Shaping a nanobody against a Haloferax Rieske protein

The target is a Rieske 2Fe-2S domain-containing protein from Haloferax. The site is made largely of strands, bordered by loops and short helices, and it mixes hydrophobic side chains with acidic ones.

Target sequence: MSDDSRLHFVDSAADFGEGERRIVSLPHGDVAVIHTDKGYRALSNRCPHQDGPVGEGLVSKSLRLCPGGTGVSDLGVDPDRPVVSCPWHGWQFFLEDGRHVSDPQYRIPTFDVVVRDGDVFVVG

Starting nanobody (VHH) sequence: QVQLVESGGGLVQAGGSLRLSCAASGFSVKSYQMAWYRQAPGKEREWVAAITRRKGAPKYADSVKGRFTISRDNAKNTVYLQMNSLKPEDTAVYYCYVFWRGSYWGQGTQVTVSA

Co-folded model of the target and the binder:
């Protein structure tokens, strides 16, 4: 299989502003590409919970536990690890790697995004 | 209702040319990004070309740059793929695609390039 044939055009970067998302069709299913303030993220638009359109859900900030605390847990908002919430049943997944926020056995496939000559592509 | 209908496929010898058409209804081709994909037997569907909304900027996969030209005719609401210097590896079913509140595909048109 040629790796060059795996690039799928999404949009020009000039037309794909922050906070927007696009759905592209790859051989294994639809992929949501989301332009976040931390860059482009791409993940399968199929929630492991009954195939809901997870990539069309609400993007929000996650909570984090601060490692190395000496007592009670340290809890804060982590603006660098946004999540998407499936609109059907509210399951939440990190955009960065597709893992479920509380149950690591669940993961949505994620995809690399390449920007080349001002154009956005997803690698399928 | 959104509909895409491809035509213009056929059998051609290597080095030949074909022009595919994608007639669209239910939306204006100027207002949305339009794309061509192809799927060869036993292979996954791959992106071939796109034309951006409004400006109509053409975009091409590396495997077809310099040989294929995507264009549109807004008056006929039709997108074209001019395929020149065809190779046997271009043999595939070619699909027209738009995302408009959902993914819409045409039925496909077969292109066969003989050695």

Numbering is sequential along each chain and follows no antibody scheme. All structures and outcomes here are computed predictions, not measurements.

In the starting model, target F9 is surrounded by binder Q33 from CDR1, W47 from the framework, and A50, T52 and K59 from CDR2. On another strand, target I23 meets binder F99, while target S25 meets binder R45, Y97 and W105. Each candidate adds mutations to the best design so far, called the template, and they carry forward only if it ranks better.

Candidate 1, with R53Y in CDR2 and S103H in CDR3, ranks worse than the template. Binder R53 lies near the similarly charged target R22, and binder S103 only grazes target D30. Tyrosine should remove that repulsion, while histidine adds bulk beside the aspartate. The candidate cannot be placed reliably on the target, however, so the cause of the loss stays open.

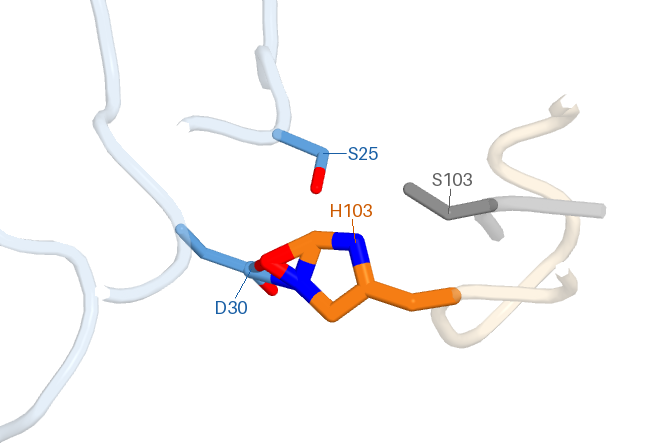
S103H near target S25 and D30, with the old side chain gray, the new one orange and target residues blue. Each close-up shows one of several predicted models, with close polar atoms joined by dashes; only those that persist from model to model count as bonds in the text.

Candidate 2 combines Q33R in CDR1 with Y97K in CDR3 and is predicted to bind more weakly. Binder Q33 rests on target F9 and hydrogen bonds to the backbone of V10, while binder Y97 lies against target S25. The new contacts are uncertain, but long, positively charged side chains may be poor replacements at these uncharged contacts.

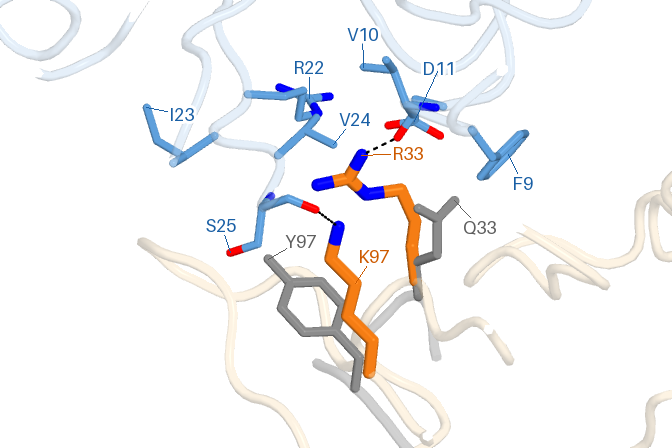
Q33R and Y97K with target F9, V10 and S25 among the surrounding residues.

T52P and F99W, in candidate 3, are predicted to impair binding. They alter the binder's contacts with target F9 and I23 at once, and no dependable arrangement emerges. Proline could distort the CDR2 backbone, or tryptophan could be too broad for the space beside I23.

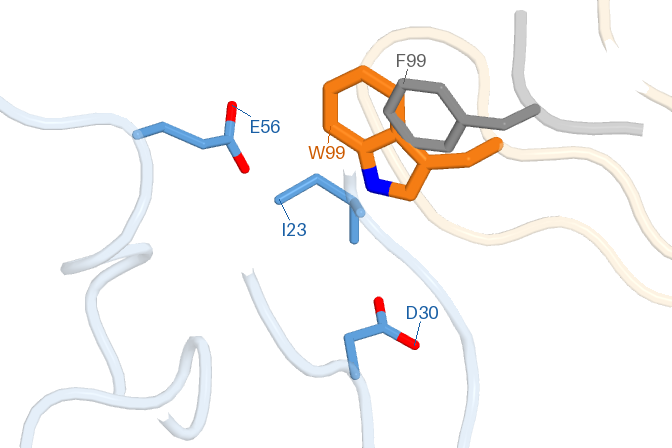
F99W beside target I23, D30 and E56.

Candidate 4 carries Q33Y and T52G, and it ranks worse. Both original residues touch target F9. Although the model leaves the new geometry unresolved, glycine has no side chain to offer the ring, and a rigid tyrosine may not reproduce glutamine's hydrogen bond to the target backbone.

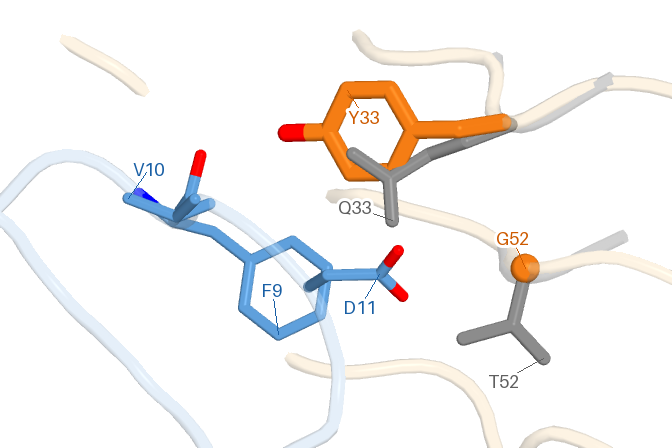
Q33Y and T52G laid onto the template's pose, near target F9, V10 and D11.

With F99L and S103A, both in CDR3, candidate 5 is predicted to bind more weakly. Leucine keeps a hydrophobic group where phenylalanine meets target I23 but gives up the flat ring, and alanine removes a hydroxyl near target D30. Poorer packing is a plausible cause, though there is no trustworthy pose to confirm it.

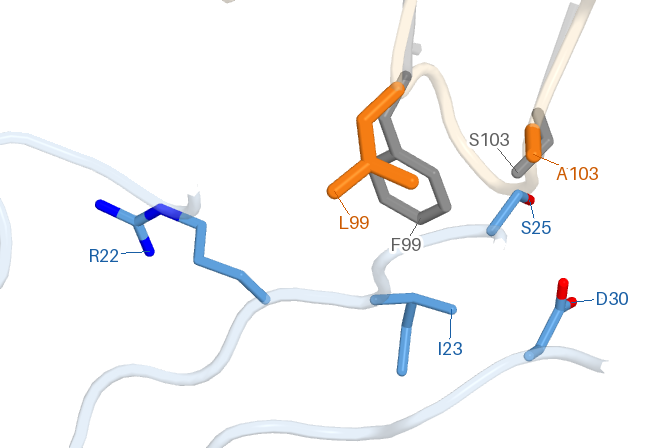
F99L and S103A with target R22, I23, S25 and D30.

In candidate 6, A50S and F99M are predicted to weaken binding. Serine adds polarity where the binder's alanine touches target F9, and flexible methionine replaces the ring against target I23. Either might loosen a nonpolar contact, but the binder's placement is too uncertain to tell.

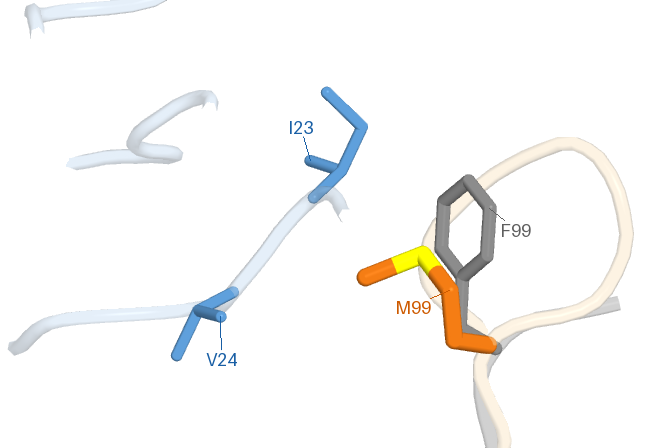
F99M next to target I23 and V24.

Candidate 7, Q33E with Y97F, ranks worse and yields no clear binding geometry. Both mutations roughly preserve shape. Yet glutamate lacks the amide hydrogens that glutamine could donate to the backbone of target V10, and it brings negative charge near target D11. Phenylalanine keeps the ring that meets target S25, though its missing hydroxyl may also matter.

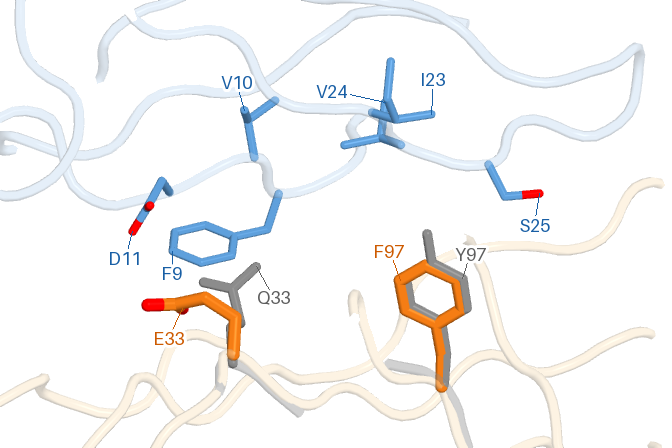
Q33E and Y97F superimposed on the template's pose, with target F9 to D11 and I23 to S25.

Candidate 8 introduces A50G and Y97M and is predicted to bind more weakly. The binder gives up a methyl group against target F9 and an aromatic ring against target S25. Both replacements are more flexible and might pack less snugly, although their contacts cannot be assigned.

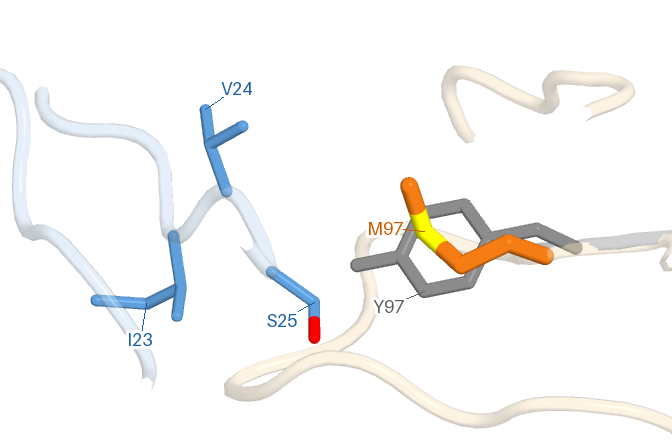
Y97M alongside target I23, V24 and S25.

Candidate 9 pairs R54K in CDR2 with F99Y in CDR3 and is predicted to bind more tightly. Binder position 54 has no persistent target contact before or after. Y99 keeps the packing against target I23 and adds a hydrogen bond to target E56. Tyrosine therefore seems the likelier source of the gain, since it preserves the ring while extending a hydroxyl to a carboxylate, but neither mutation is tested alone. Both enter the template.

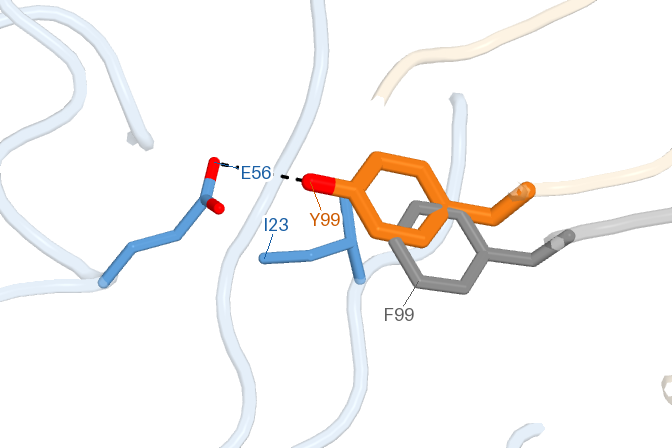
F99Y with target I23 and E56.

Q33R and K59W make candidate 10 rank far worse than this new template. Binder K59 does double duty, packing against target F9 and D119 while forming a salt bridge with the latter. Tryptophan cannot supply that charge, and arginine may disturb the backbone hydrogen bond made by binder Q33. Without a reliable model of the complex, both remain suspects.

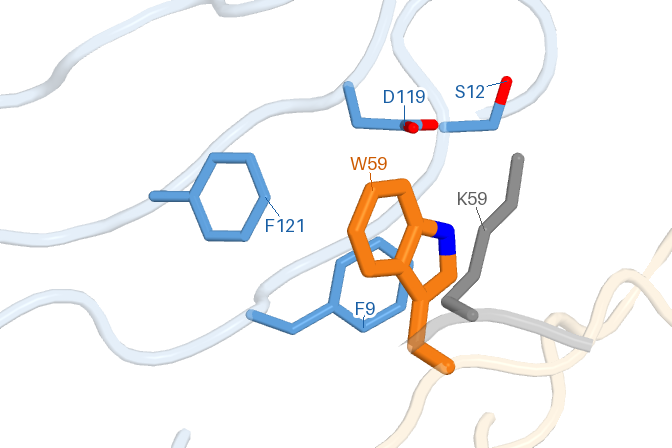
K59W among target F9, S12, D119 and F121.

In candidate 11, K55R in CDR2 and W100V in CDR3 are predicted to strengthen binding. Binder K55 only brushes target D15, whereas R55 lies against it and forms a salt bridge. The charge is unchanged, so arginine's longer reach and broad guanidinium group probably make the contact possible. Neither residue at binder position 100 consistently touches the target, though an indirect effect cannot be excluded. This candidate becomes the template.

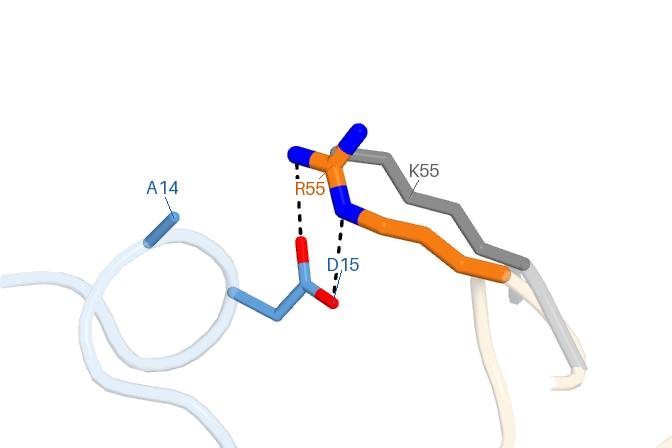
K55R near target A14 and D15.

Candidate 12, with Y99F and S103E, is predicted to bind much more weakly. Phenylalanine removes the hydroxyl that bonds to target E56. In the current template, binder S103 also hydrogen bonds to target D30, so glutamate would replace a favorable partner with a like charge. These explanations are inferred from the template, since the candidate has no well-defined pose.

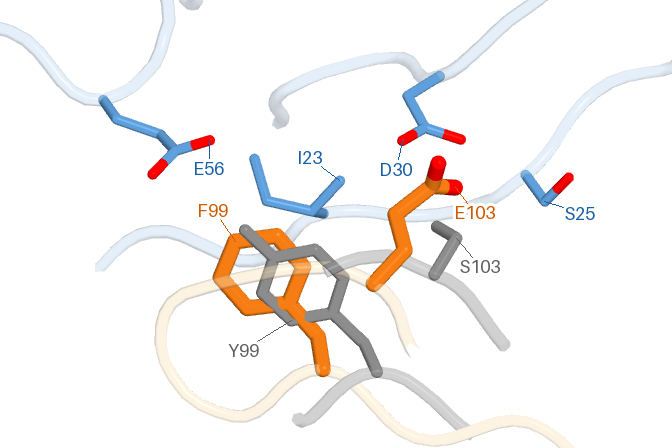
Y99F and S103E with target I23, S25, D30 and E56.

Candidate 13 changes the same positions through Y99L and S103Y, and ranks far worse. Leucine cannot hydrogen bond to target E56. Tyrosine retains a hydroxyl but holds it much farther from the backbone than serine does, perhaps overshooting target D30. Where the new side chains settle is unclear.

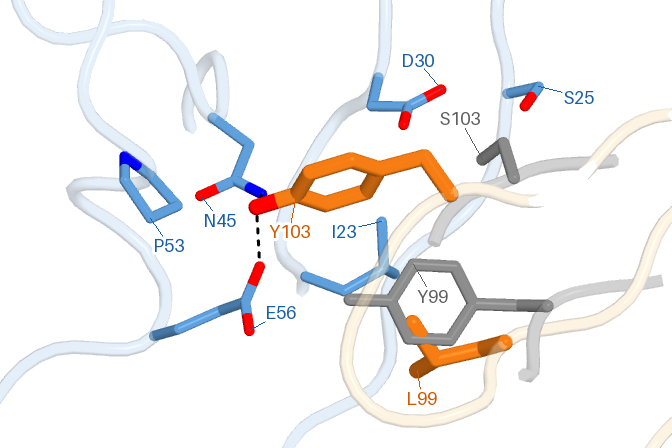
S103Y and Y99L amid target residues including I23, D30 and E56.

A50F and Y97L, in candidate 14, are predicted to impair binding greatly. The new residues still touch target F9 and S25, respectively, but contacts shift elsewhere. Binder Q33 loses both its packing against target F9 and its bond to the V10 backbone, and binder E44 stops packing against target P27. In exchange, binder Y37 hydrogen bonds to target H8, and binder R45 and Y99 touch target P27 and D30, respectively. One reading is that bulky F50 pushes Q33 away from the target, at a cost the new contacts do not repay.

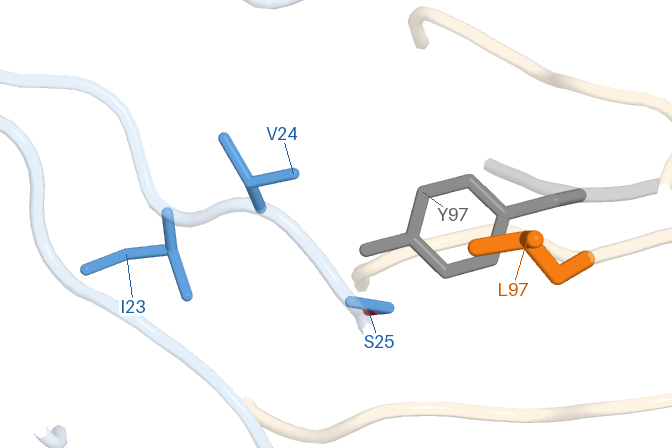
Y97L beside target I23, V24 and S25.

Candidate 15 places T52V and R53D in CDR2 and ranks far worse. Valine touches target F9 as threonine does, and binder position 53 has no lasting target contact in either the current template or the candidate. Binder Y37 even gains a hydrogen bond to the backbone of target S25. The contacts do not explain this loss, although a charge reversal toward negative might be unfavorable near so acidic a target.

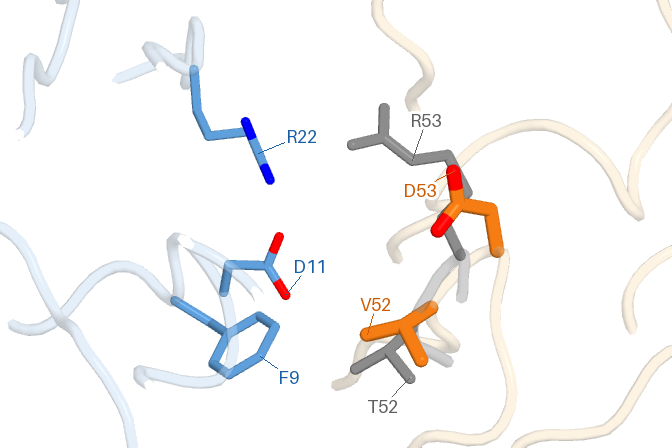
T52V and R53D with target F9, D11 and R22.

Q33W and S103R leave candidate 16 predicted to bind much more weakly. The original residues hydrogen bond to the target's V10 backbone and to D30. Arginine could in principle pair with that aspartate, but no convincing complex results. Both replacements are considerably larger and may simply not fit.

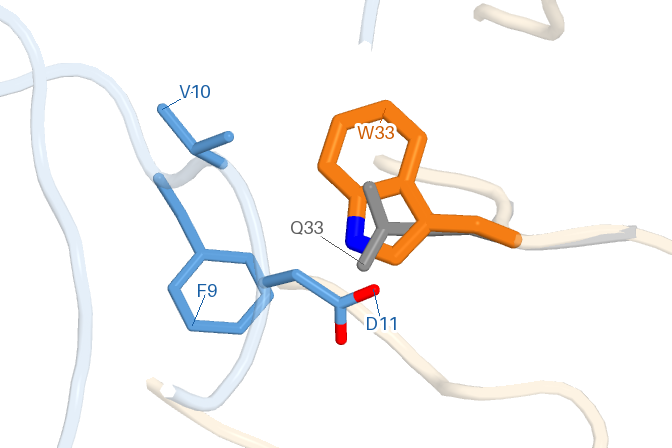
Q33W laid onto the template's pose, beside target F9, V10 and D11.

For candidate 17, K59F and Y97R are predicted to weaken binding sharply. Phenylalanine might pack against target F9 but cannot keep the salt bridge to D119, while arginine replaces the ring against target S25 with a flexible, charged chain. The new contacts are undetermined, and either loss could contribute.

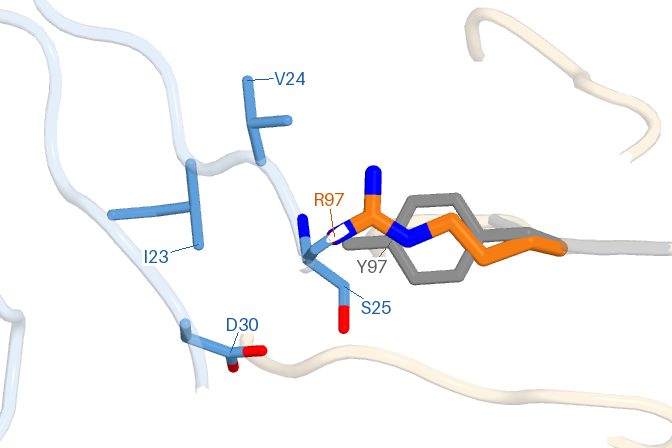
Y97R overlaid on the template's pose, with target I23, V24, S25 and D30.

Candidate 18 carries G56N and A57L in CDR2 and ranks better. Neither position makes a stable target contact before or after, but neighboring binder R55 gains a hydrogen bond to target S12. Replacing glycine restricts backbone motion, so the pair may act indirectly, shaping the loop that presents the arginine. Both mutations join the template.

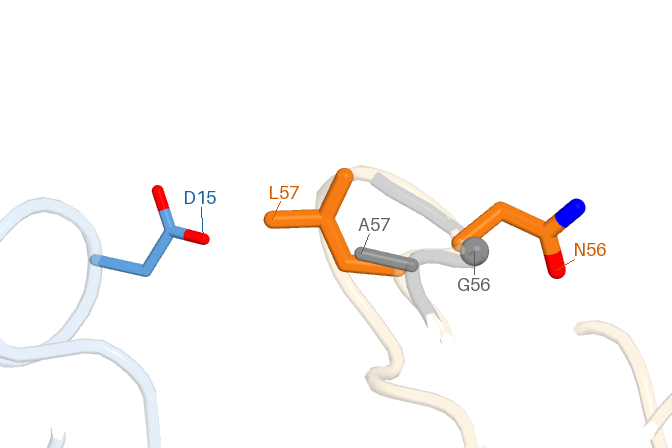
A57L and G56N with target D15.

S28T and K30S, in CDR1 of candidate 19, are predicted to leave binding about the same. Neither the old nor the new residues engage the target consistently, which may explain why adding a methyl group and removing a charge matter little here. The template stays unchanged.

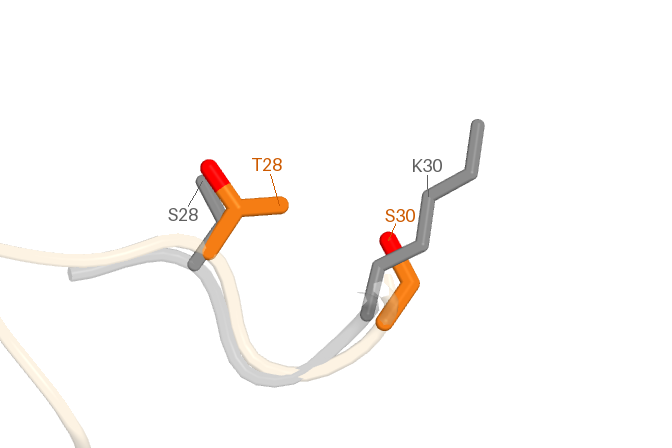
S28T and K30S, with no target residue close enough to be drawn.

The best design overall is candidate 18, which carries R54K, K55R, G56N, A57L, F99Y and W100V. It ranks far better than the starting nanobody, and its interface is predicted with moderate confidence.

Final sequence: QVQLVESGGGLVQAGGSLRLSCAASGFSVKSYQMAWYRQAPGKEREWVAAITRKRNLPKYADSVKGRFTISRDNAKNTVYLQMNSLKPEDTAVYYCYVYVRGSYWGQGTQVTVSA

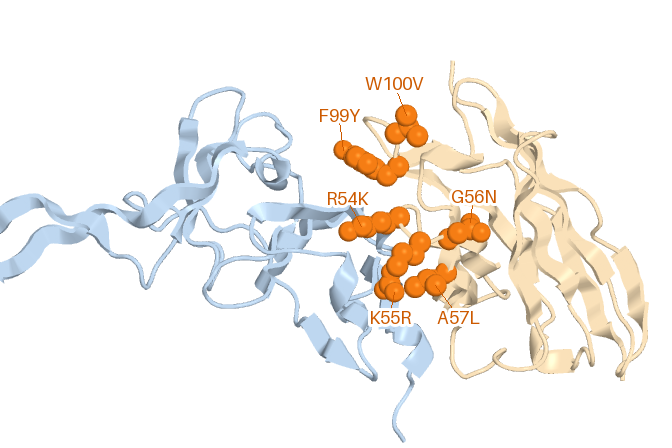
The whole final complex, with the target pale blue, the binder pale orange and side chains that differ from the start as orange spheres.

The predictions favor a binder that preserves the close fit around target F9. That means glutamine at 33, which also bonds to the target backbone, tryptophan at 47, small alanine at 50, threonine at 52, and lysine at 59, which also pairs with target D119. Around target S25, they favor keeping binder Y97 alongside W105. The framework also takes part through binder E44 and R45, which hydrogen bond along target S25 to H28, and binder D62, which pairs with target R116, although no candidate tests the framework positions.

Around this core, the predictions favor side chains that reach the target's acidic groups: tyrosine at binder 99 to cover I23 and bond to E56, serine at binder 103 for D30, and arginine at binder 55 for D15 and nearby S12. In the final model, binder K54 also rests against target D15.

Because the mutations come in pairs, rules for single positions remain inferences. With that limit, the predictions argue against adding bulk or removing side chains around target F9, putting charge at binder 33 or 97, giving up the rings at binder 97 and 99, enlarging binder S103, trading binder K59 for an aromatic residue, and bringing more negative charge toward this acidic surface.